# Sequence variants of a minibinder against the toxin RelE

The target is the addiction module toxin RelE from the Terrabacteria group.

Target sequence: MSVTFGKRGCEALLRKHPGLKARVAAAVESQIAHGLFKSKFATTERWEGQPIWECRVNEASAGSVRAAFSVRDGTAAVIYLSPTLQKRAFTAELNRFLRRRP

Starting binder sequence: LNKAERLTEELKEWIRRMLALLRRYVREGRLSEISFNLLADFMAQHLAYIQRLQREWKKAGGRRKREIERQMEESIAGFKQQIREQVEEFMQ

Predicted starting complex, target first:
Amino acid sequence: MSVTFGKRGCEALLRKHPGLKARVAAAVESQIAHGLFKSKFATTERWEGQPIWECRVNEASAGSVRAAFSVRDGTAAVIYLSPTLQKRAFTAELNRFLRRRP
Amino acid sequence: LNKAERLTEELKEWIRRMLALLRRYVREGRLSEISFNLLADFMAQHLAYIQRLQREWKKAGGRRKREIERQMEESIAGFKQQIREQVEEFMQ
Repeated sequence: MSVTFGKRGCEALLRKHPGLKARVAAAVESQIAHGLFKSKFATTERWEGQPIWECRVNEASAGSVRAAFSVRDGTAAVIYLSPTLQKRAFTAELNRFLRRRP
Repeated sequence: LNKAERLTEELKEWIRRMLALLRRYVREGRLSEISFNLLADFMAQHLAYIQRLQREWKKAGGRRKREIERQMEESIAGFKQQIREQVEEFMQ
């Protein structure tokens, strides 16, 4: 299982919290290992044609964060990390991020 | 059919019935096509996961076979529950 992190959506939070990357990777791997049955759709938008899932992750420095990720061919791509925990606000943030062209 | 094969076939049948129901909801305007397609992709993804576990089951011995069967049962039950919850959310 390979987990990648999108630079634009993840780098700022990962730099602030050195332990967060490992915690997010482990949480995403666990969701995939269990067939995603505990993950919810983060948005109705898609990432490179794939559904976008979300999960909450706890880390000592960052506290609680939400991660948006997609799955293709046994690979997970973490698209976006945010400390925003309210689902509607997180989805709105994520949708603005997805619509912003790099 | 052994247990792993039975679980996989029962899941396929459950998915077929669920897709037929959801297609009816779309025709009735109760579910958007976007939401239907997300749910359909989830079902396809979960079936592929269960089929992979079935293939691993064939290669495994004794204790590992029983572990895989439990994993399949738990995952299928959780998947069905998650589909119900996501359908309810999308229809509101």

All structures and binding effects described here are computed, and none is measured.

(1) The F42N variant should bind the target far less tightly than the starting sequence, which remains the working design. Phe42, on the binder's second helix, rests against target Leu36, Phe41 and Trp53, whereas the asparagine variant cannot be placed reliably. A small polar side chain probably covers this hydrophobic patch poorly.

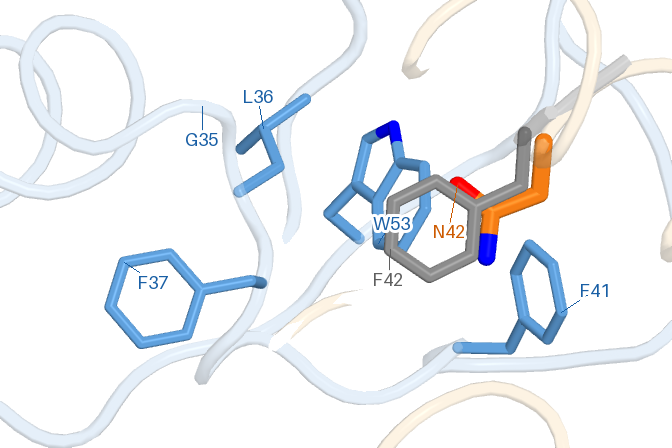
F42N beside target Leu36, Phe41 and Trp53, with the old side chain in gray, the new one in orange and target residues in blue. Here and below, any dashes link polar atoms that lie close in one sampled model; a bond that most other predictions lack is treated as absent in the text.

(2) Comparing L38Y plus Q45Y with the working design, predicted binding strongly favors the working design. Binder Leu38 fits against target Phe41, Thr44 and Pro51, while binder Gln45 grazes target Leu36, Trp53 and Val71. The variant has no dependable binding geometry. Crowding is plausible, but neither tyrosine can be blamed individually.

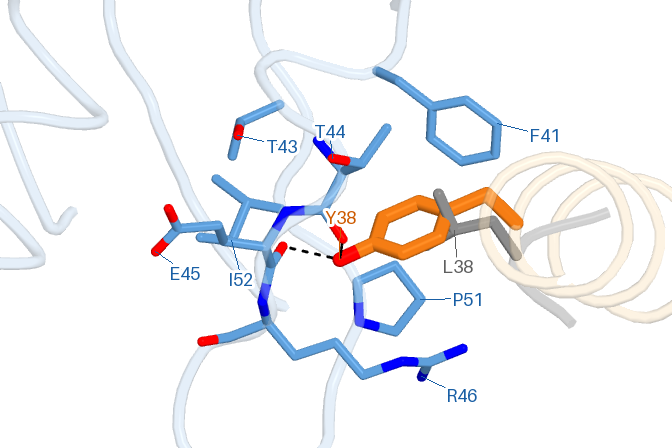
L38Y near target Phe41, Thr44 and Pro51.

(3) Within the binder, H46F increases predicted affinity and is carried forward. His46 on the second helix only brushes target Gly35, whereas phenylalanine packs against it. Glycine leaves its backbone exposed, which may suit a broad, flat ring. The gain comes despite a lost hydrogen bond between binder Ser75 and the backbone of target His34.

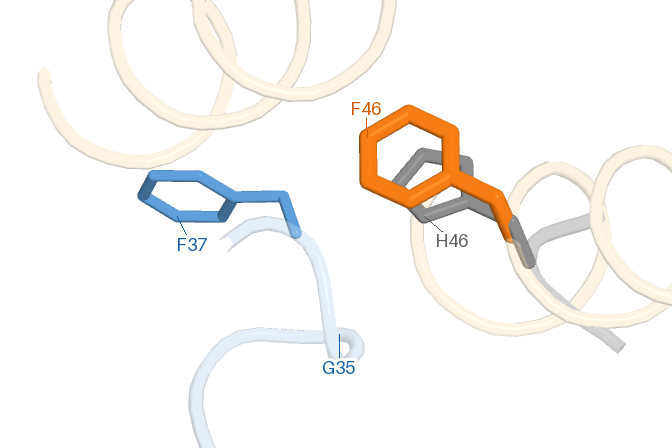
H46F beside target Gly35 and Phe37.

(4) With F79Y, the complex is expected to form far less readily, so Phe79 stays on the binder's third helix. Both rings make only marginal contact with target Phe37. The added hydroxyl may be hard to accommodate, but the contacts do not explain the loss.

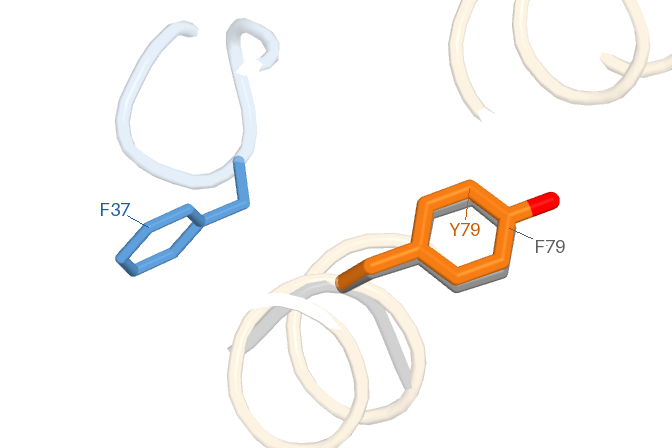
F79Y with target Phe37.

(5) The E85K variant should bind less tightly than the working design and is set aside. Glu85 on the binder's third helix forms a salt bridge with target Lys40. Lysine puts a positive charge near that same residue, presumably turning attraction into repulsion.

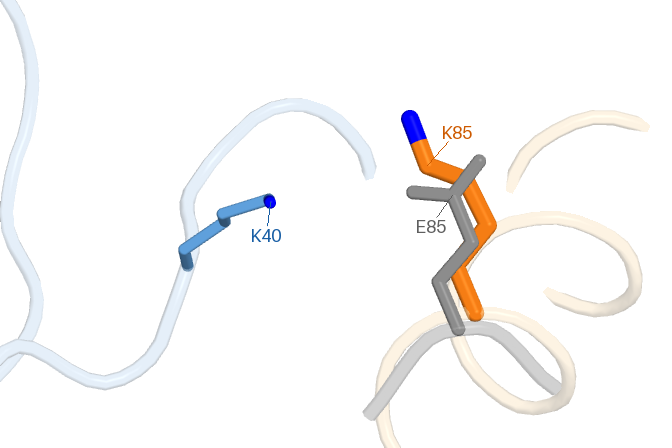
E85K near target Lys40.

(6) Between D41E and the working design, the predicted advantage goes to the variant, which is adopted. At this second-helix position, both aspartate and glutamate form a salt bridge with target Arg46. The extra methylene may improve the fit, although the unchanged pairing leaves the cause uncertain.

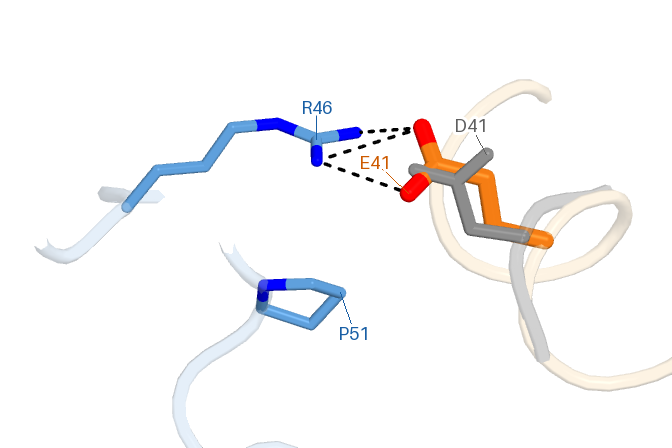
D41E with target Arg46 and Pro51.

(7) Together, F42Y and F46Q decrease the binder's predicted affinity, and neither is kept. Binder Tyr42 preserves the ring's packing and adds hydrogen bonds to the target backbone at Leu36 and Phe37. Binder Gln46 trades packing on target Gly35 for a backbone hydrogen bond and leans on target Phe37. Meanwhile, binder Gln82 gains contact with target Lys38 but loses its bonds to the target backbone at Phe37 and Ser39. The new bonds may not repay those losses and the cost of burying polar groups.

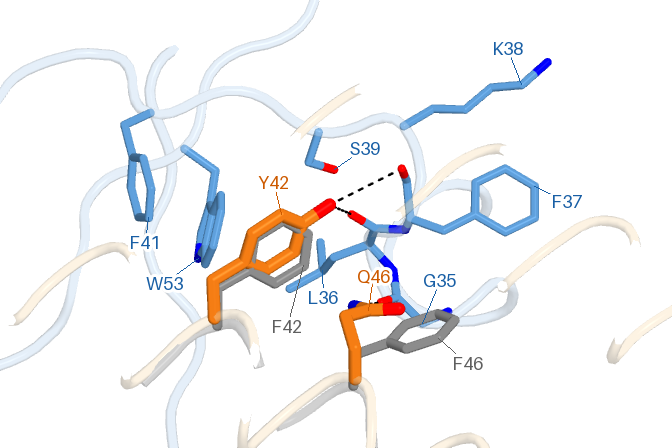
F42Y and F46Q among target Gly35, Leu36, Phe37, Phe41 and Trp53.

(8) Upon L39W, the complex is predicted to form much less readily, and the mutation is dropped. Leu39 on the binder's second helix scarcely reaches target Phe41, and tryptophan yields no trustworthy model of the complex. Its double ring may be too large for the space.

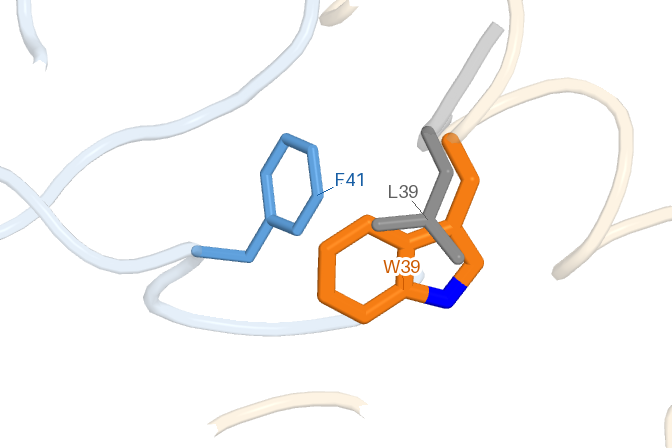
L39W beside target Phe41.

(9) The Q86L variant should bind far less tightly than the working design, which is retained. Gln86 on the binder's third helix lies against target Lys40 and Phe41 and hydrogen-bonds to the latter's backbone. With leucine, the binder's placement becomes uncertain, plausibly because a hydrocarbon side chain cannot supply that bond.

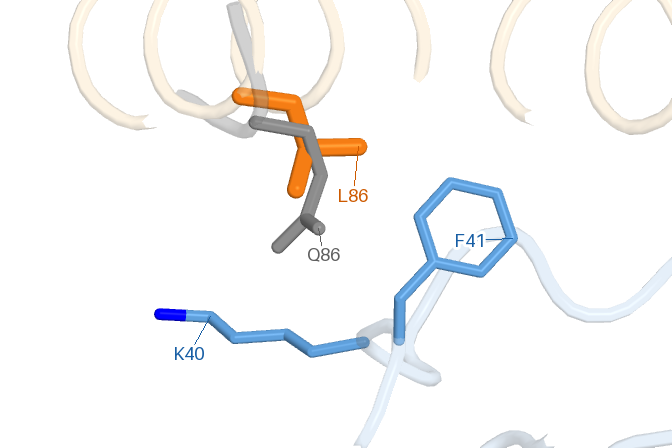
Q86L near target Lys40 and Phe41.

(10) For L39F plus Q82N against the working design, computed binding strongly favors the variant, and both mutations are carried forward. Binder Phe39 packs against target Phe41, which leucine hardly reaches. On the third helix, binder Asn82 keeps the backbone hydrogen bonds to target Phe37 and Ser39 but shifts its packing from target Lys40 to Lys38. Binder Phe46 and Phe79 now meet target Phe37, and binder Gln86 exchanges packing on target Phe41 for a backbone bond to target Ser39. This design alone cannot apportion the credit.

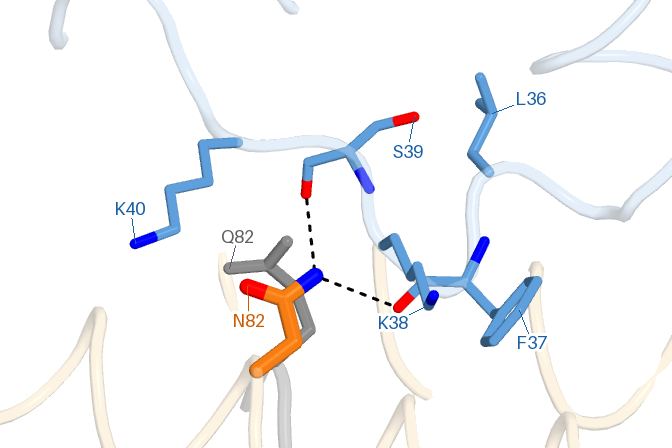
Q82N beside target Phe37, Lys38, Ser39 and Lys40.

(11) The reversion F39L leaves predicted affinity about the same, and the working design keeps Phe39. Leucine again only skims target Phe41, and the contacts just gained by binder Phe79, Asn82 and Gln86 lapse. In exchange, binder Glu85 and Gln86 pack against target Lys40 and Phe41, respectively. The tie points to Q82N as the main source of the preceding gain, perhaps because a shorter amide fits the target loop better.

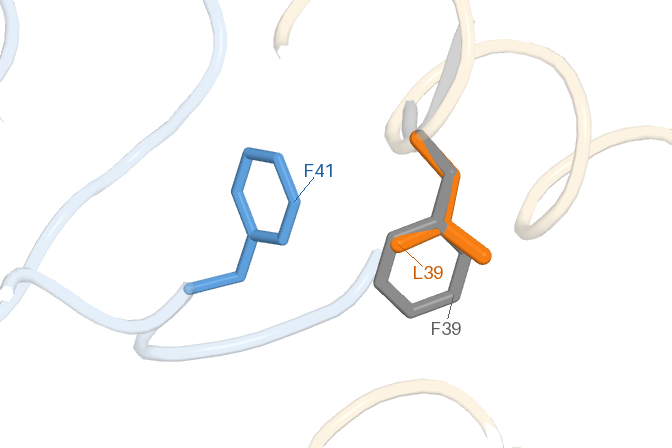
F39L with target Phe41.

(12) With F46I, the complex is expected to form far less readily, so binder Phe46 stays. Isoleucine still touches target Phe37, a contact that binder Phe79 loses and binder Phe42 gains. A new hydrogen bond from binder Asn82 to the backbone of target Lys38 does not compensate, nor does a salt bridge between binder Glu89 and target Lys87. A flat ring seems to suit this site better than a branched aliphatic group.

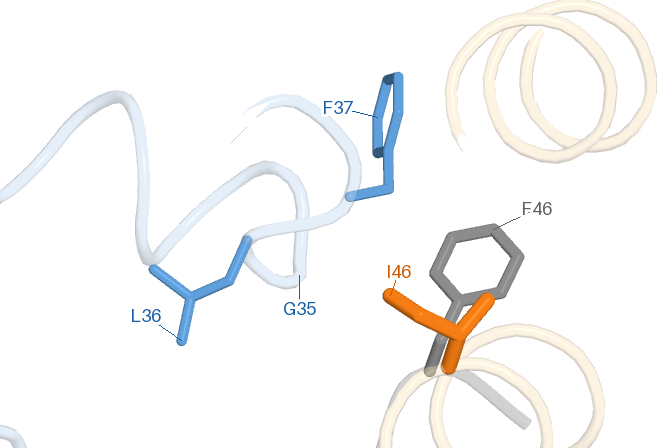
F46I near target Gly35, Leu36 and Phe37.

(13) The Q45I variant should bind about as well as the working design and is not adopted. Either side chain at this second-helix position only grazes target Leu36 and Trp53, so added hydrophobicity probably buries little surface. Binder Glu41 gains contact with target Pro51 without evident benefit.

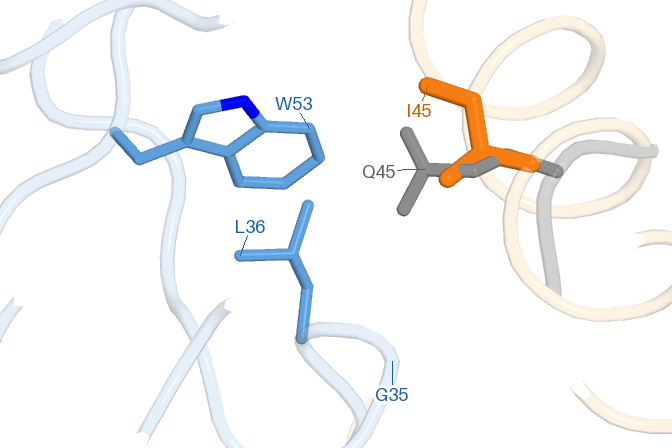
Q45I beside target Leu36 and Trp53.

(14) A77E against the working design is effectively a tie in predicted binding, and alanine is retained. Neither residue at this third-helix position makes lasting contact with the target, which likely explains why the added charge matters little.

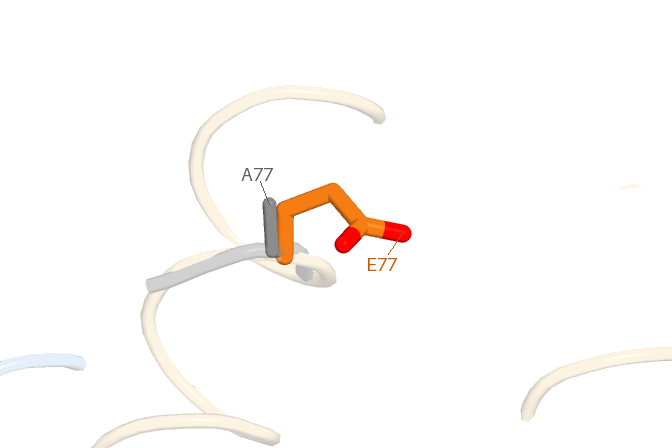
A77E, with no target residue close enough to be drawn.

(15) Within the binder, Y49N and S75I together decrease predicted affinity and are discarded. Tyr49 on the second helix covers target His34 and Gly35, whereas asparagine has no persistent partner. At binder position 75, both serine and isoleucine contact target Phe37. Binder Phe42 also gains that contact, and binder Glu89 pairs with target Lys87. Loss of the ring is a plausible cause, but the two mutations are not separated.

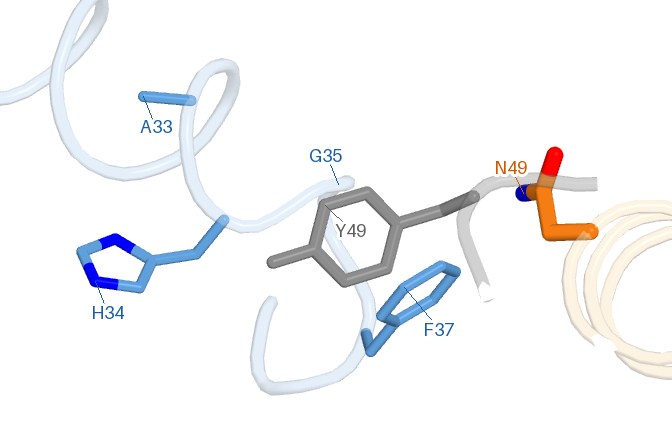
Y49N near target Ala33, His34 and Gly35.

(16) Upon L38P and F46Y, the modelled complex forms far less readily, and the working design stands. Binder Pro38 retains contact with target Phe41 but loses target Thr44 and Pro51. Binder Tyr46 still rests on target Phe37, and binder Glu89 gains a salt bridge with target Lys87. Proline may distort the second helix as well as reduce packing, though the new hydroxyl could also contribute.

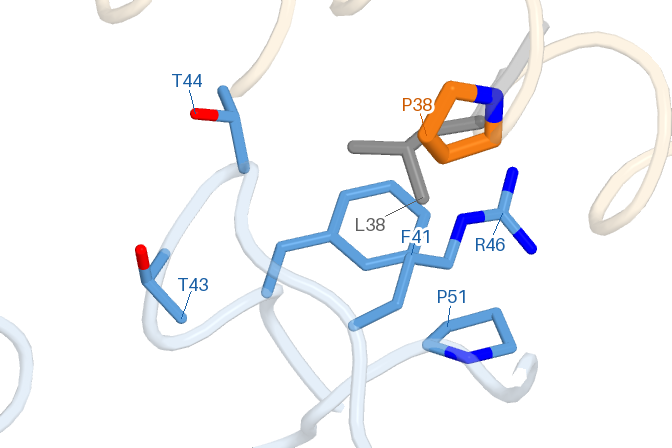
L38P with target Phe41, Thr44 and Pro51.

(17) The E41I variant should bind about as well as the working design, which keeps glutamate. Isoleucine gives up the salt bridge with target Arg46 and settles against target Pro51, while binder Leu38 gains contact with that arginine. Nonpolar packing appears able to replace the charge pair here.

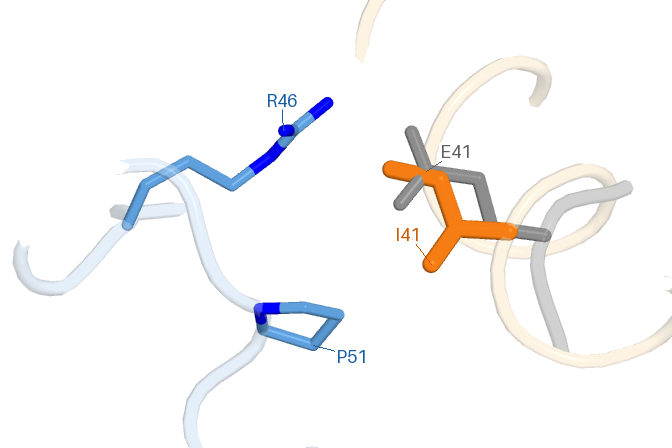
E41I beside target Arg46 and Pro51.

(18) E41D plus Y49H roughly ties with the working design in predicted binding, and neither mutation is kept. Binder Asp41 maintains the salt bridge with target Arg46, and binder His49 preserves ring packing on target His34 and Gly35. Target Lys40 gains a hydrogen bond with binder Asn82 and loses its salt bridge with binder Glu89. Since design 6 favors glutamate over aspartate, the tie could conceal opposing effects.

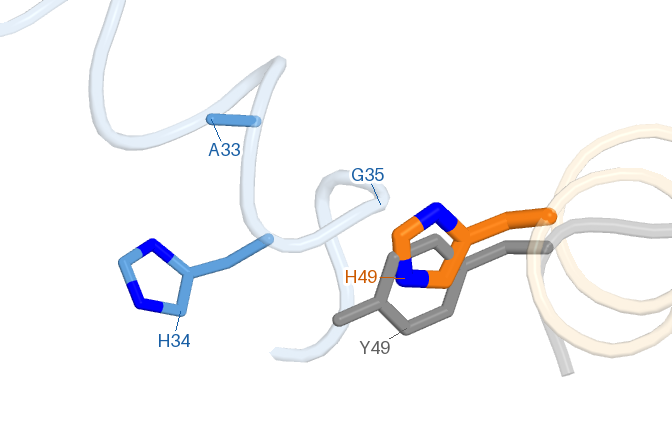
Y49H near target Ala33, His34 and Gly35.

The best design overall is design 10, which carries L39F, D41E, H46F and Q82N. It is predicted to bind far better than the starting sequence, and its interface is modelled with confidence.

Final binder sequence: LNKAERLTEELKEWIRRMLALLRRYVREGRLSEISFNLFAEFMAQFLAYIQRLQREWKKAGGRRKREIERQMEESIAGFKQNIREQVEEFMQ

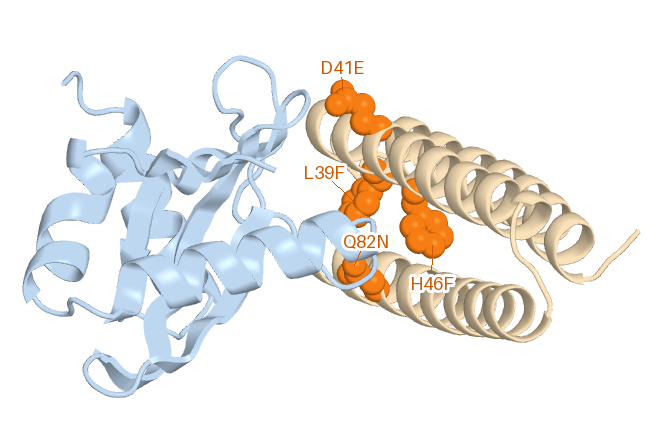
The final complex, with the target in pale blue, the binder in pale orange and side chains that differ from the start as orange spheres.

The predictions favor a binder that combines nonpolar packing with hydrogen bonds to an exposed target loop. On the binder's second helix, this means Leu38 against target Phe41, Thr44 and Pro51, Phe42 against target Leu36, Phe41 and Trp53, and Phe46 against target Phe37. A ring at binder position 49 probably helps cover target His34 and Gly35. Binder position 39 accepts leucine or phenylalanine, and position 41 accepts glutamate or isoleucine.

On the binder's third helix, the predictions favor the amides Asn82 and Gln86 for bonding to the target backbone at Phe37, Ser39 and Phe41, together with phenylalanine at 79 and an acid at 85 facing target Lys40. Binder Glu89 also pairs with that lysine, and binder Phe90 meets target Phe41 and Thr44, though neither is varied. The single changes to avoid in the binder are tryptophan at 39, asparagine at 42, isoleucine at 46, tyrosine at 79, lysine at 85 and leucine at 86. Proline and tyrosine at 38 are also suspect, although each appears only alongside another mutation.